# A helical minibinder against GEO08928p1

The starting design is an 87-residue minibinder whose two helices lie against GEO08928p1, a protein from Drosophilinae. Every structure and outcome here comes from prediction, with no binding measured.

Target: MPAKKRTAASTSKNSDSPLSPHTDDPAYKEKRKKNNEAVQRTREKTKKSAEERKKRIDDLRKQNDALKVQIETSEKHISTLRDLIIQGEKTEDGHRIIQEILAEPDPDPKDND

Starting binder: DEDEEELEKALEKYQKLMQSFIQLFENAIDALIDVLQSAGGSDSSSFFEKAVRLLRRATRMFNRMRRKVREAEERLEEIEEELEEEE

Predicted starting complex, target first:
């Protein structure tokens, strides 16, 4: 509840609407109660949704950390295979062909998968 | 709140890029193994040259994907820094 206001800027005493401010009126109290419950329900939904997003973010971070390790491992596997292929070619012709293939430019801007 | 939604989307994009990168590695490894296994039964010089060309093509695709993954990482760092400054 906000602090009470004794010097509000107008003749408004605690009522800023055309509704009659009857504090003992049961219909007025019920309307205020329903409004307060609606605000609380909305606030609770917003809080739950934010908590669920935070969980998804934490899960994504953990999954992404595991994927980074997978990528590092795969890069090592390809590097090892590359070295084995290059070292496995023993002929002078094979070495020349390997160097020519590795030196080929690929200036093609078409980036097809 | 809006910044956290942006963070979640950036993490999902980063994840999808890394999953695609891993699939590229697996496909390249499988193709290289297939070529090398075939070399044992026929003209090994022809299969060896094919393996080297496949490796070069795979390396170019890996380099392009690595740049995309790095760009997504940089975007994540920017978003996380913005969130820390707002606190």
């Amino acid at each position: 509840m906000p602090a009470k206001k004794r010097t509000a800027a107008s003749t408004s005493k605690n009522s800023d609407s055309p509704l009659s401010p009857h504090t003992d009126d049961p219909a007025y109290k019920e309307k205020r109660k329903k409004n307060n419950e609606a605000v609380q329900r909305t606030r609770e939904k917003t809080k739950k949704s934010a908590e669920e997003r935070k969980k998804r973010i934490d899960d994504l971070r953990k999954q992404n950390d595991a994927l980074k390790v997978q990528i590092e491992t795969s890069e090592k596997h390809i590097s090892t295979l590359r070295d084995l292929i290059i070292q496995g070619e023993k002929t002078e012709d094979g070495h020349r062909i390997i160097q020519e293939i590795l030196a080929e430019p690929d200036p093609d801007p078409k980036d097809n998968d | 709140d809006e910044d956290e939604e942006e963070l979640e989307k950036a993490l999902e994009k980063y994840q999808k890029l890394m999953q695609s990168f891993i699939q590229l590695f697996e496909n390249a490894i499988d193709a290289l193994i297939d070529v090398l296994q075939s070399a044992g039964g026929s003209d090994s010089s022809s299969f060896f040259e094919k393996a080297v060309r496949l490796l070069r093509r795979a390396t170019r695709m890996f380099n392009r994907m690595r740049r995309k993954v790095r760009e997504a990482e940089e975007r994540l760092e920017e978003i996380e820094e913005e969130l820390e400054e707002e606190e």

Binder helix 1 follows the target's long helix from Arg53 to Ile85. Binder helix 2 covers the target's Ile98, Ile101 and Leu102 and reaches the acidic loop beyond. Below, mutations are always the binder's, as is any residue not marked as the target's.

## Along the target's long helix

Round 1. Is predicted binding diminished in the E8K+L11F+F25N variant?

Result: No, it is about the same. Lys8 gives up salt bridges to target Arg53 and Arg56, Phe11 moves toward target Leu67, and Asn25 only grazes target Ile78. The binder shifts and Glu4 pairs with both arginines, perhaps compensating.

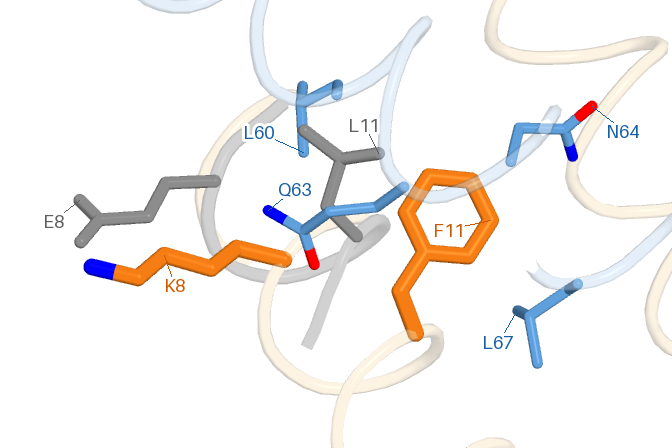
L11F and E8K near target Leu60 and Leu67, with the old binder overlaid on the new pose: old side chains gray, new ones orange, target residues blue. Dashes in these pictures mark polar contacts in a single prediction; only those that persist from model to model count as bonds in the text.

Round 2. Does R53Q+E80F weaken or strengthen the modelled association?

Result: It does neither. Gln53 lets go of target Ile101 and Glu104, while Phe80 trades a salt bridge with target Arg61 for packing. Neither bridge seems essential.

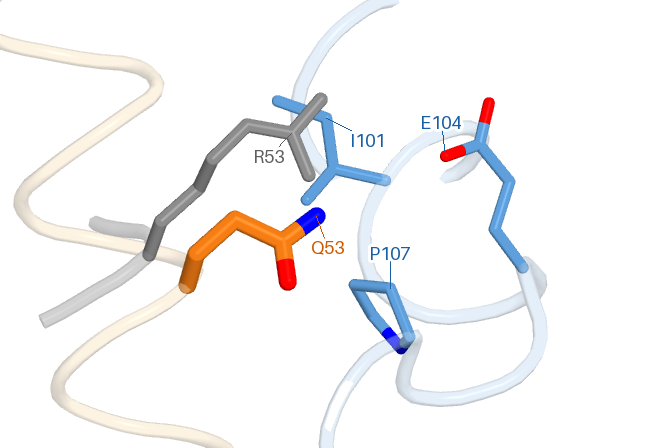
R53Q beside target Ile101 and Glu104.

Round 3. Is E4Y+F25E+R66Y predicted to be better, worse or the same as the running best?

Result: Worse. The binder shifts, and Tyr4 gains packing around target Ile57. However, Glu25 keeps target Ser74 but loses Ile78, and Tyr66 cannot replace the salt bridge to target Glu75. A charge beside a hydrophobic surface and the missing bridge are both plausible costs.

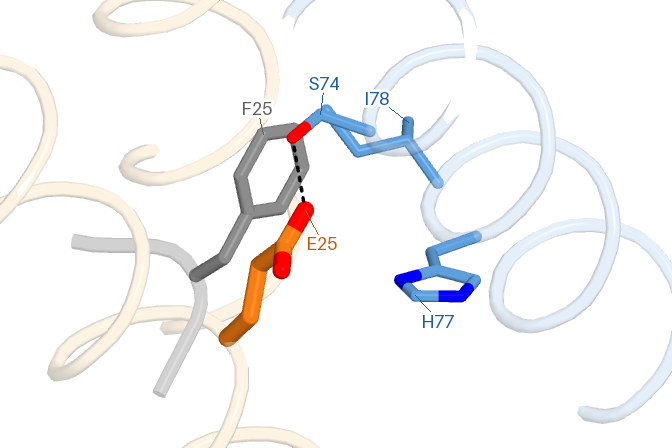
F25E near target Ser74 and Ile78, with the old binder overlaid.

## The hydrophobic patch around target Ile85 and Ile101

Round 4. What's the verdict on Q19K+V52A?

Result: Favourable: predicted binding improves, and both mutations enter the running best. Lys19 still rests on target Leu67, and Ala52 keeps valine's partners, target Ile98, Ile101 and Leu102. The smaller side chain may let the helices settle, as Leu32 now meets target Leu81, but neither mutation is tested alone.

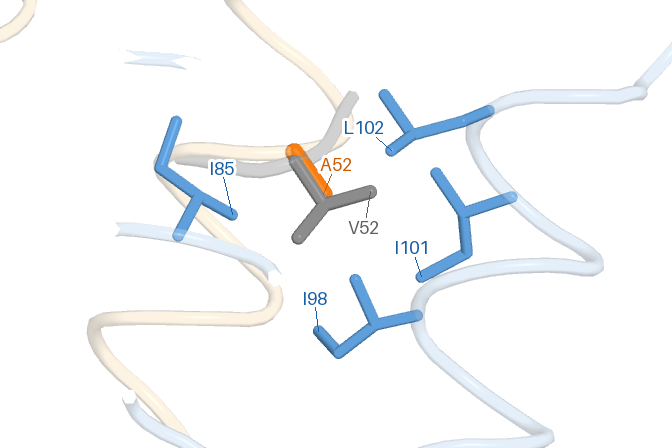
V52A facing target Ile98, Ile101 and Leu102.

Round 5. Does R53M+E73L diminish computed binding?

Result: No, it is undiminished. Methionine lies against target Ile101 as arginine did, and Leu73 loses only a glancing contact with target Lys68.

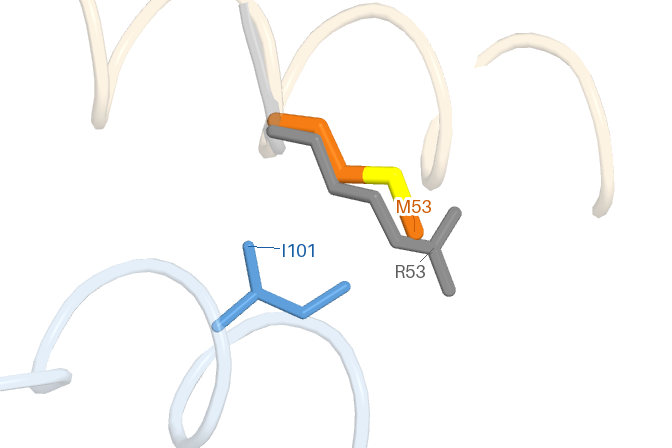
R53M beside target Ile101.

Round 6. Does L32A+L36M weaken or strengthen the predicted association?

Result: Neither. As the binder shifts, Ala32 moves from target Leu81 to Leu84, and Met36 from target Ile85 to Leu84, Gln87 and Gly88. One nonpolar fit apparently replaces another.

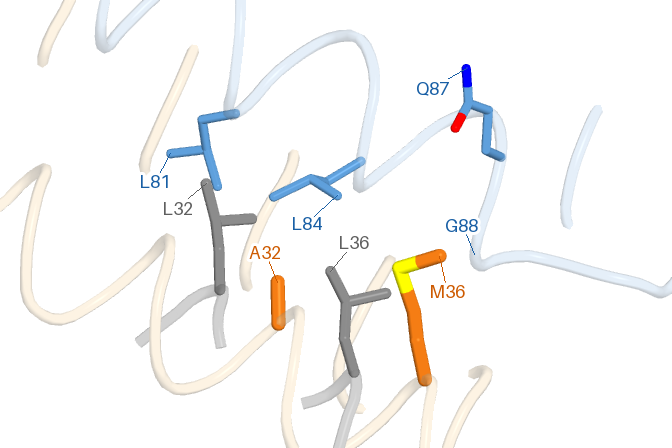
L36M and L32A near target Leu81, Leu84 and Gly88, with the old binder overlaid.

Round 7. How does F48K+A51M compare with the running best: better, worse or the same?

Result: Worse, in the prediction. Lys48 bonds to the target's Gly88 backbone and Glu89 but abandons its Ile85, which position 51 still touches. Polar bonds may poorly repay the lost aromatic cover, or the larger Met51 may crowd the site.

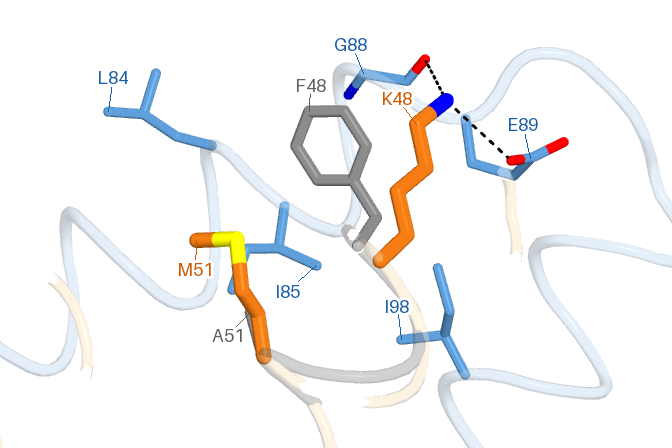
F48K and A51M around target Ile85, Gly88 and Glu89.

Round 8. What's the verdict on E5R+E49I+A52R?

Result: Unfavourable, with far weaker predicted binding. The binder shifts, Arg5 loses target Arg53, and Ile49 leaves the patch. Arg52 reaches target Ile85 and Ile97 but loses Ile98 and Leu102. Its bulk and charge among nonpolar residues are a likely problem, though Arg5 may also repel the target's arginines.

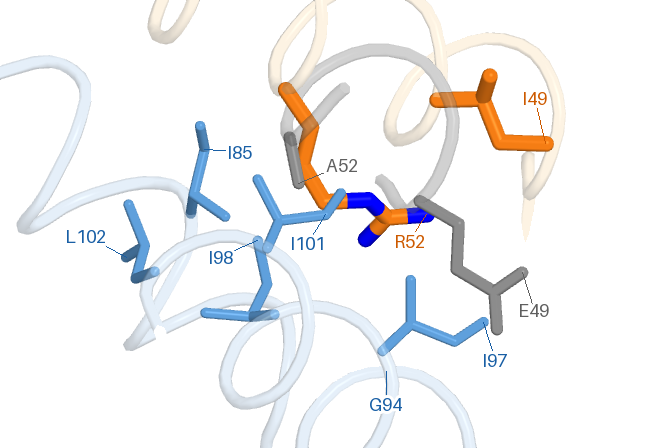
A52R and E49I near target Ile97, Ile98 and Ile101.

## Salt bridges and interface edges

Round 9. Is modelled binding diminished in the E8D+R66H variant?

Result: Yes, greatly. The shorter Asp8 keeps its bridge to target Arg56 but misses Arg53, while His66 loses target Glu75. Round 1 tolerated losing Glu8 and round 3 also suffered without Arg66, so suspicion leans toward position 66, without proof.

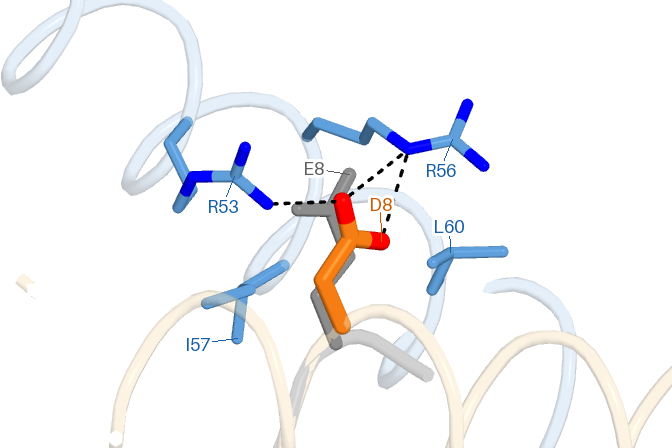
E8D beside target Arg53 and Arg56.

Round 10. Does I33R+R53F weaken or strengthen the computed association?

Result: It does neither. Position 33 merely brushes the target, at Leu81 before and His77 after, and Phe53 preserves the contact with target Ile101.

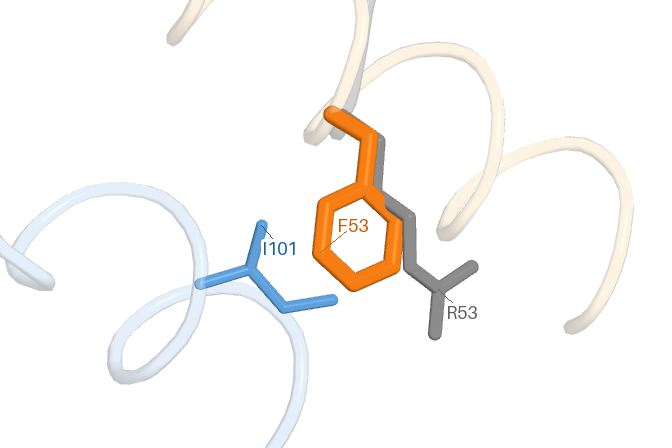
R53F beside target Ile101.

Round 11. Is F25Y+R53L+R60M predicted to be better, worse or the same?

Result: The same. Tyr25 retains the ring's packing and adds a hydrogen bond to target Glu75. Leu53 stays on target Ile101, while Met60 keeps target Asp106 but loses Pro107.

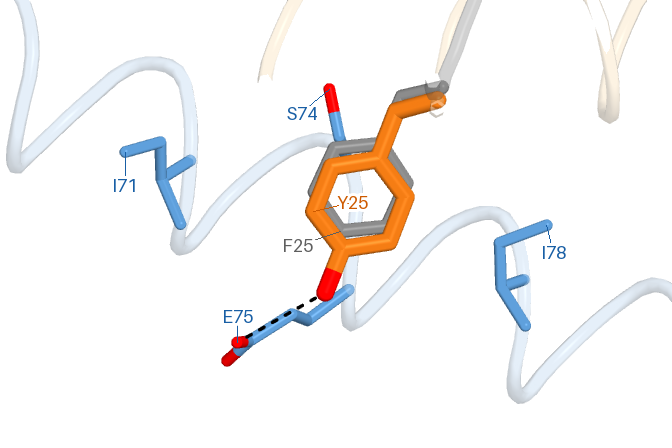
F25Y near target Ser74, Glu75 and Ile78.

Round 12. And the verdict on Q15A+M18A+E49Q?

Result: Unfavourable: predicted binding weakens. Ala15 forfeits hydrogen bonds to target Gln63 and Asn64, and Ala18 keeps target Leu67 but loses Asn64 and Ile71. Gln49 slips off target Ile98. The two alanines probably leave helix 1 underpacked.

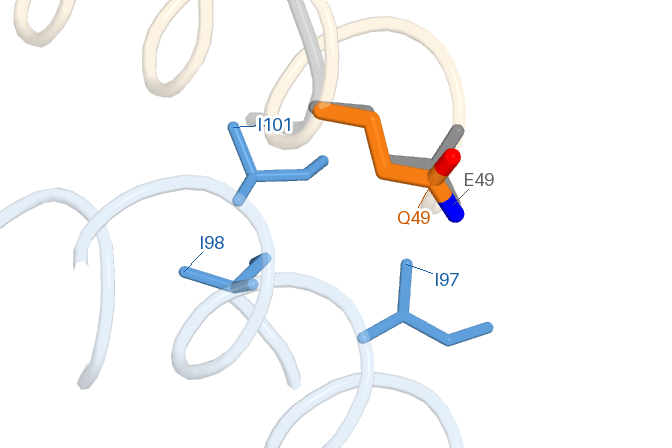
E49Q near target Ile97, Ile98 and Ile101.

Round 13. Is computed binding diminished by E4T+E12D?

Result: No, it holds level. In a shifted pose, the formerly marginal position 4 meets target Arg56, and Asp12 swaps packing on target Leu60 for a hydrogen bond to Gln63. This end seems adaptable.

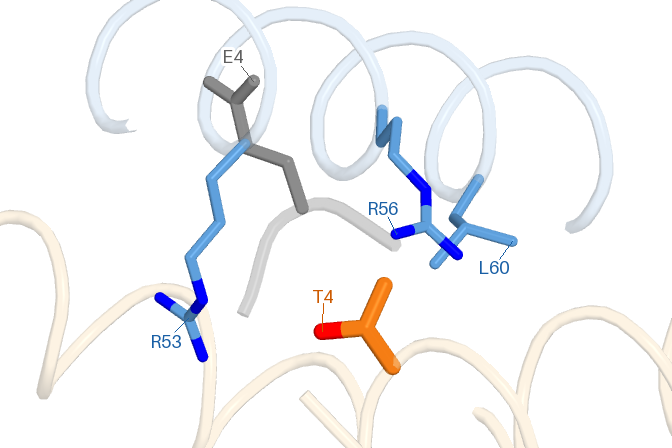
E4T near target Arg53 and Arg56, with the old binder overlaid.

Round 14. Does F21Y+R53K weaken or strengthen the modelled association?

Result: Neither. Tyr21 stays on target Ile71 and Lys53 on target Ile101. The new hydroxyl bonds to target Glu75, perhaps only replacing a bond to water.

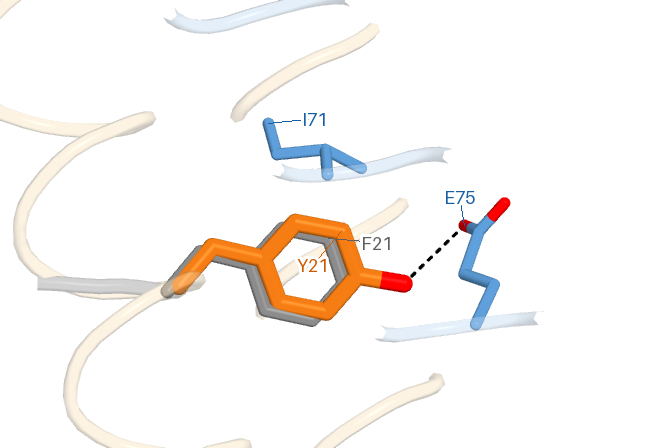
F21Y beside target Ile71 and Glu75.

Round 15. Is D1Q+E4D better, worse or the same as the running best?

Result: The same, as predicted binding goes. Gln1 gives up a salt bridge to target Arg53 while Asp4 gains one to target Lys54, which may be an even trade.

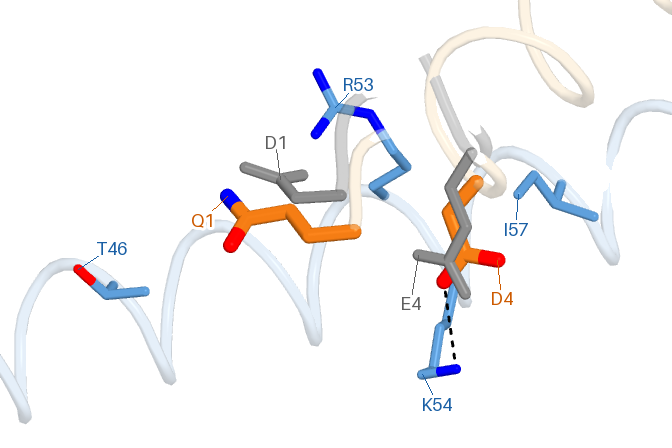
E4D and D1Q near target Arg53 and Lys54.

## Around target Leu102 and Gly88

Round 16. What's the verdict on L32A+L55Q+R56Q?

Result: Unfavourable, with weaker modelled binding. Ala32 hardly reaches target Leu81. Gln55 and Gln56 both bond to target backbone, but the former loses target Leu102 and the latter the salt bridge to target Glu104. Less nonpolar surface and less positive charge could both contribute.

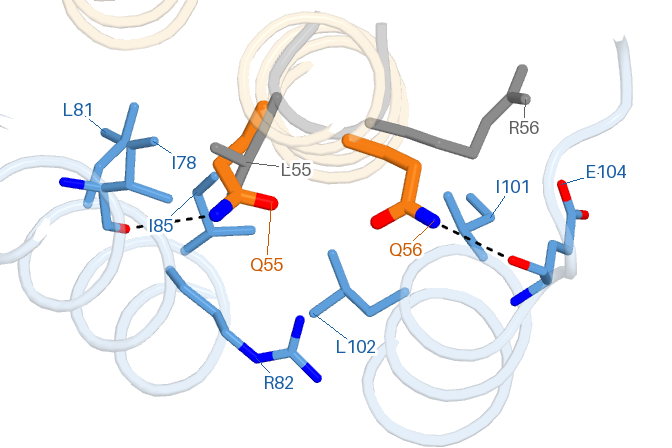
L55Q and R56Q near target Ile78, Leu102 and Glu104.

Round 17. Is predicted binding diminished in the E49I+L55Y+R56K variant?

Result: No, it is enhanced, and all three mutations join the running best. Tyr55 keeps target Arg82 and Leu102 and exchanges Ile85 for Ile78. Lys56 bonds to the target's backbone at Leu102 and Glu104 and pairs with its Asp106, leaving target Glu104 to Arg60. Ile49 retains only target Ile97. The ring and lysine look well suited to this junction of hydrophobic helix and acidic loop, though their shares cannot be separated.

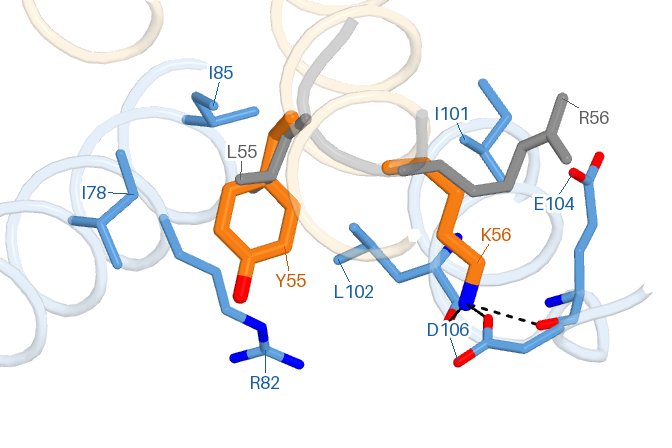
R56K and L55Y near target Ile78, Leu102, Glu104 and Asp106.

Round 18. Does Y14E+Q15N+F48W weaken or strengthen the computed association?

Result: It weakens it. Glu14 replaces packing on target Asn64 with a hydrogen bond and pairs with target Lys68. Asn15 keeps its hydrogen bonds but moves from target Leu67 to Leu60. Trp48 adds a bond to the target's Gly88 backbone. Packing lost elsewhere, on target Glu75, His77 and Leu81, may outweigh these gains.

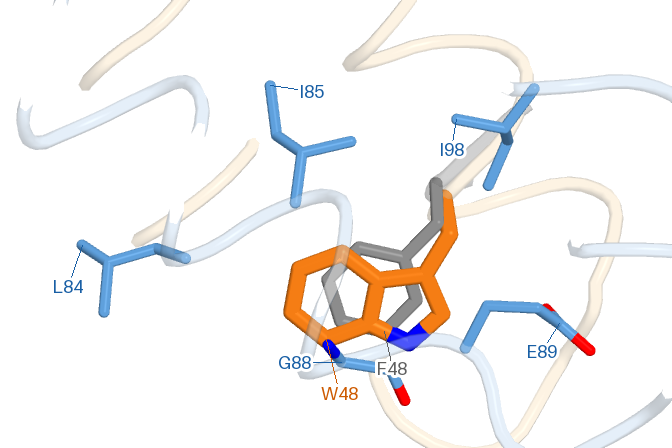
F48W near target Ile85, Gly88 and Glu89.

## What the target wants

The best design is that of round 17, carrying Q19K+E49I+V52A+L55Y+R56K. It is predicted to bind far better than the start, with a confidently modelled interface.

Final binder: DEDEEELEKALEKYQKLMKSFIQLFENAIDALIDVLQSAGGSDSSSFFIKAARLYKRATRMFNRMRRKVREAEERLEEIEEELEEEE

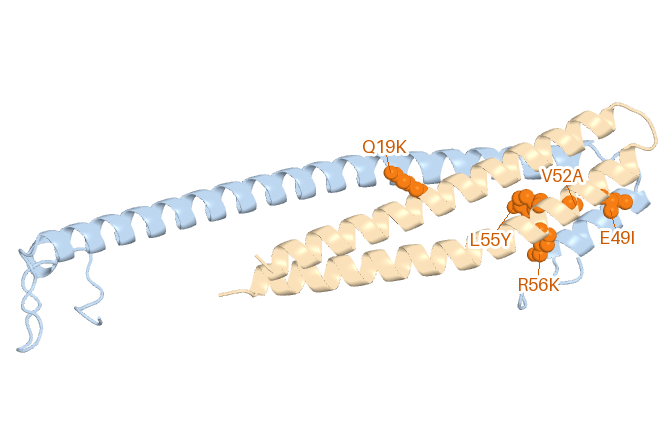
The final complex, target pale blue and binder pale orange, with side chains changed from the start as orange spheres.

On helix 1, the predictions favor nonpolar side chains at 11, 18, 21, 22 and 25 along the target's stripe from Ile57 to Ile71 and just beyond, with Gln15 bonding to target Gln63 and Asn64. On helix 2, they favor Phe48 over target Ile85, a small residue at 52 and an aromatic at 55. Positive charges suit the target's acids: Lys56 and Arg60 at its loop, Arg66 at its Glu75. Position 53 and the binder's first few residues are permissive.

These preferences come from grouped mutations, so each is an inference. The predictions argue against a bulky charge at 52, removing Arg66, trimming 15 and 18 together, and giving up hydrophobic packing for extra polar bonds.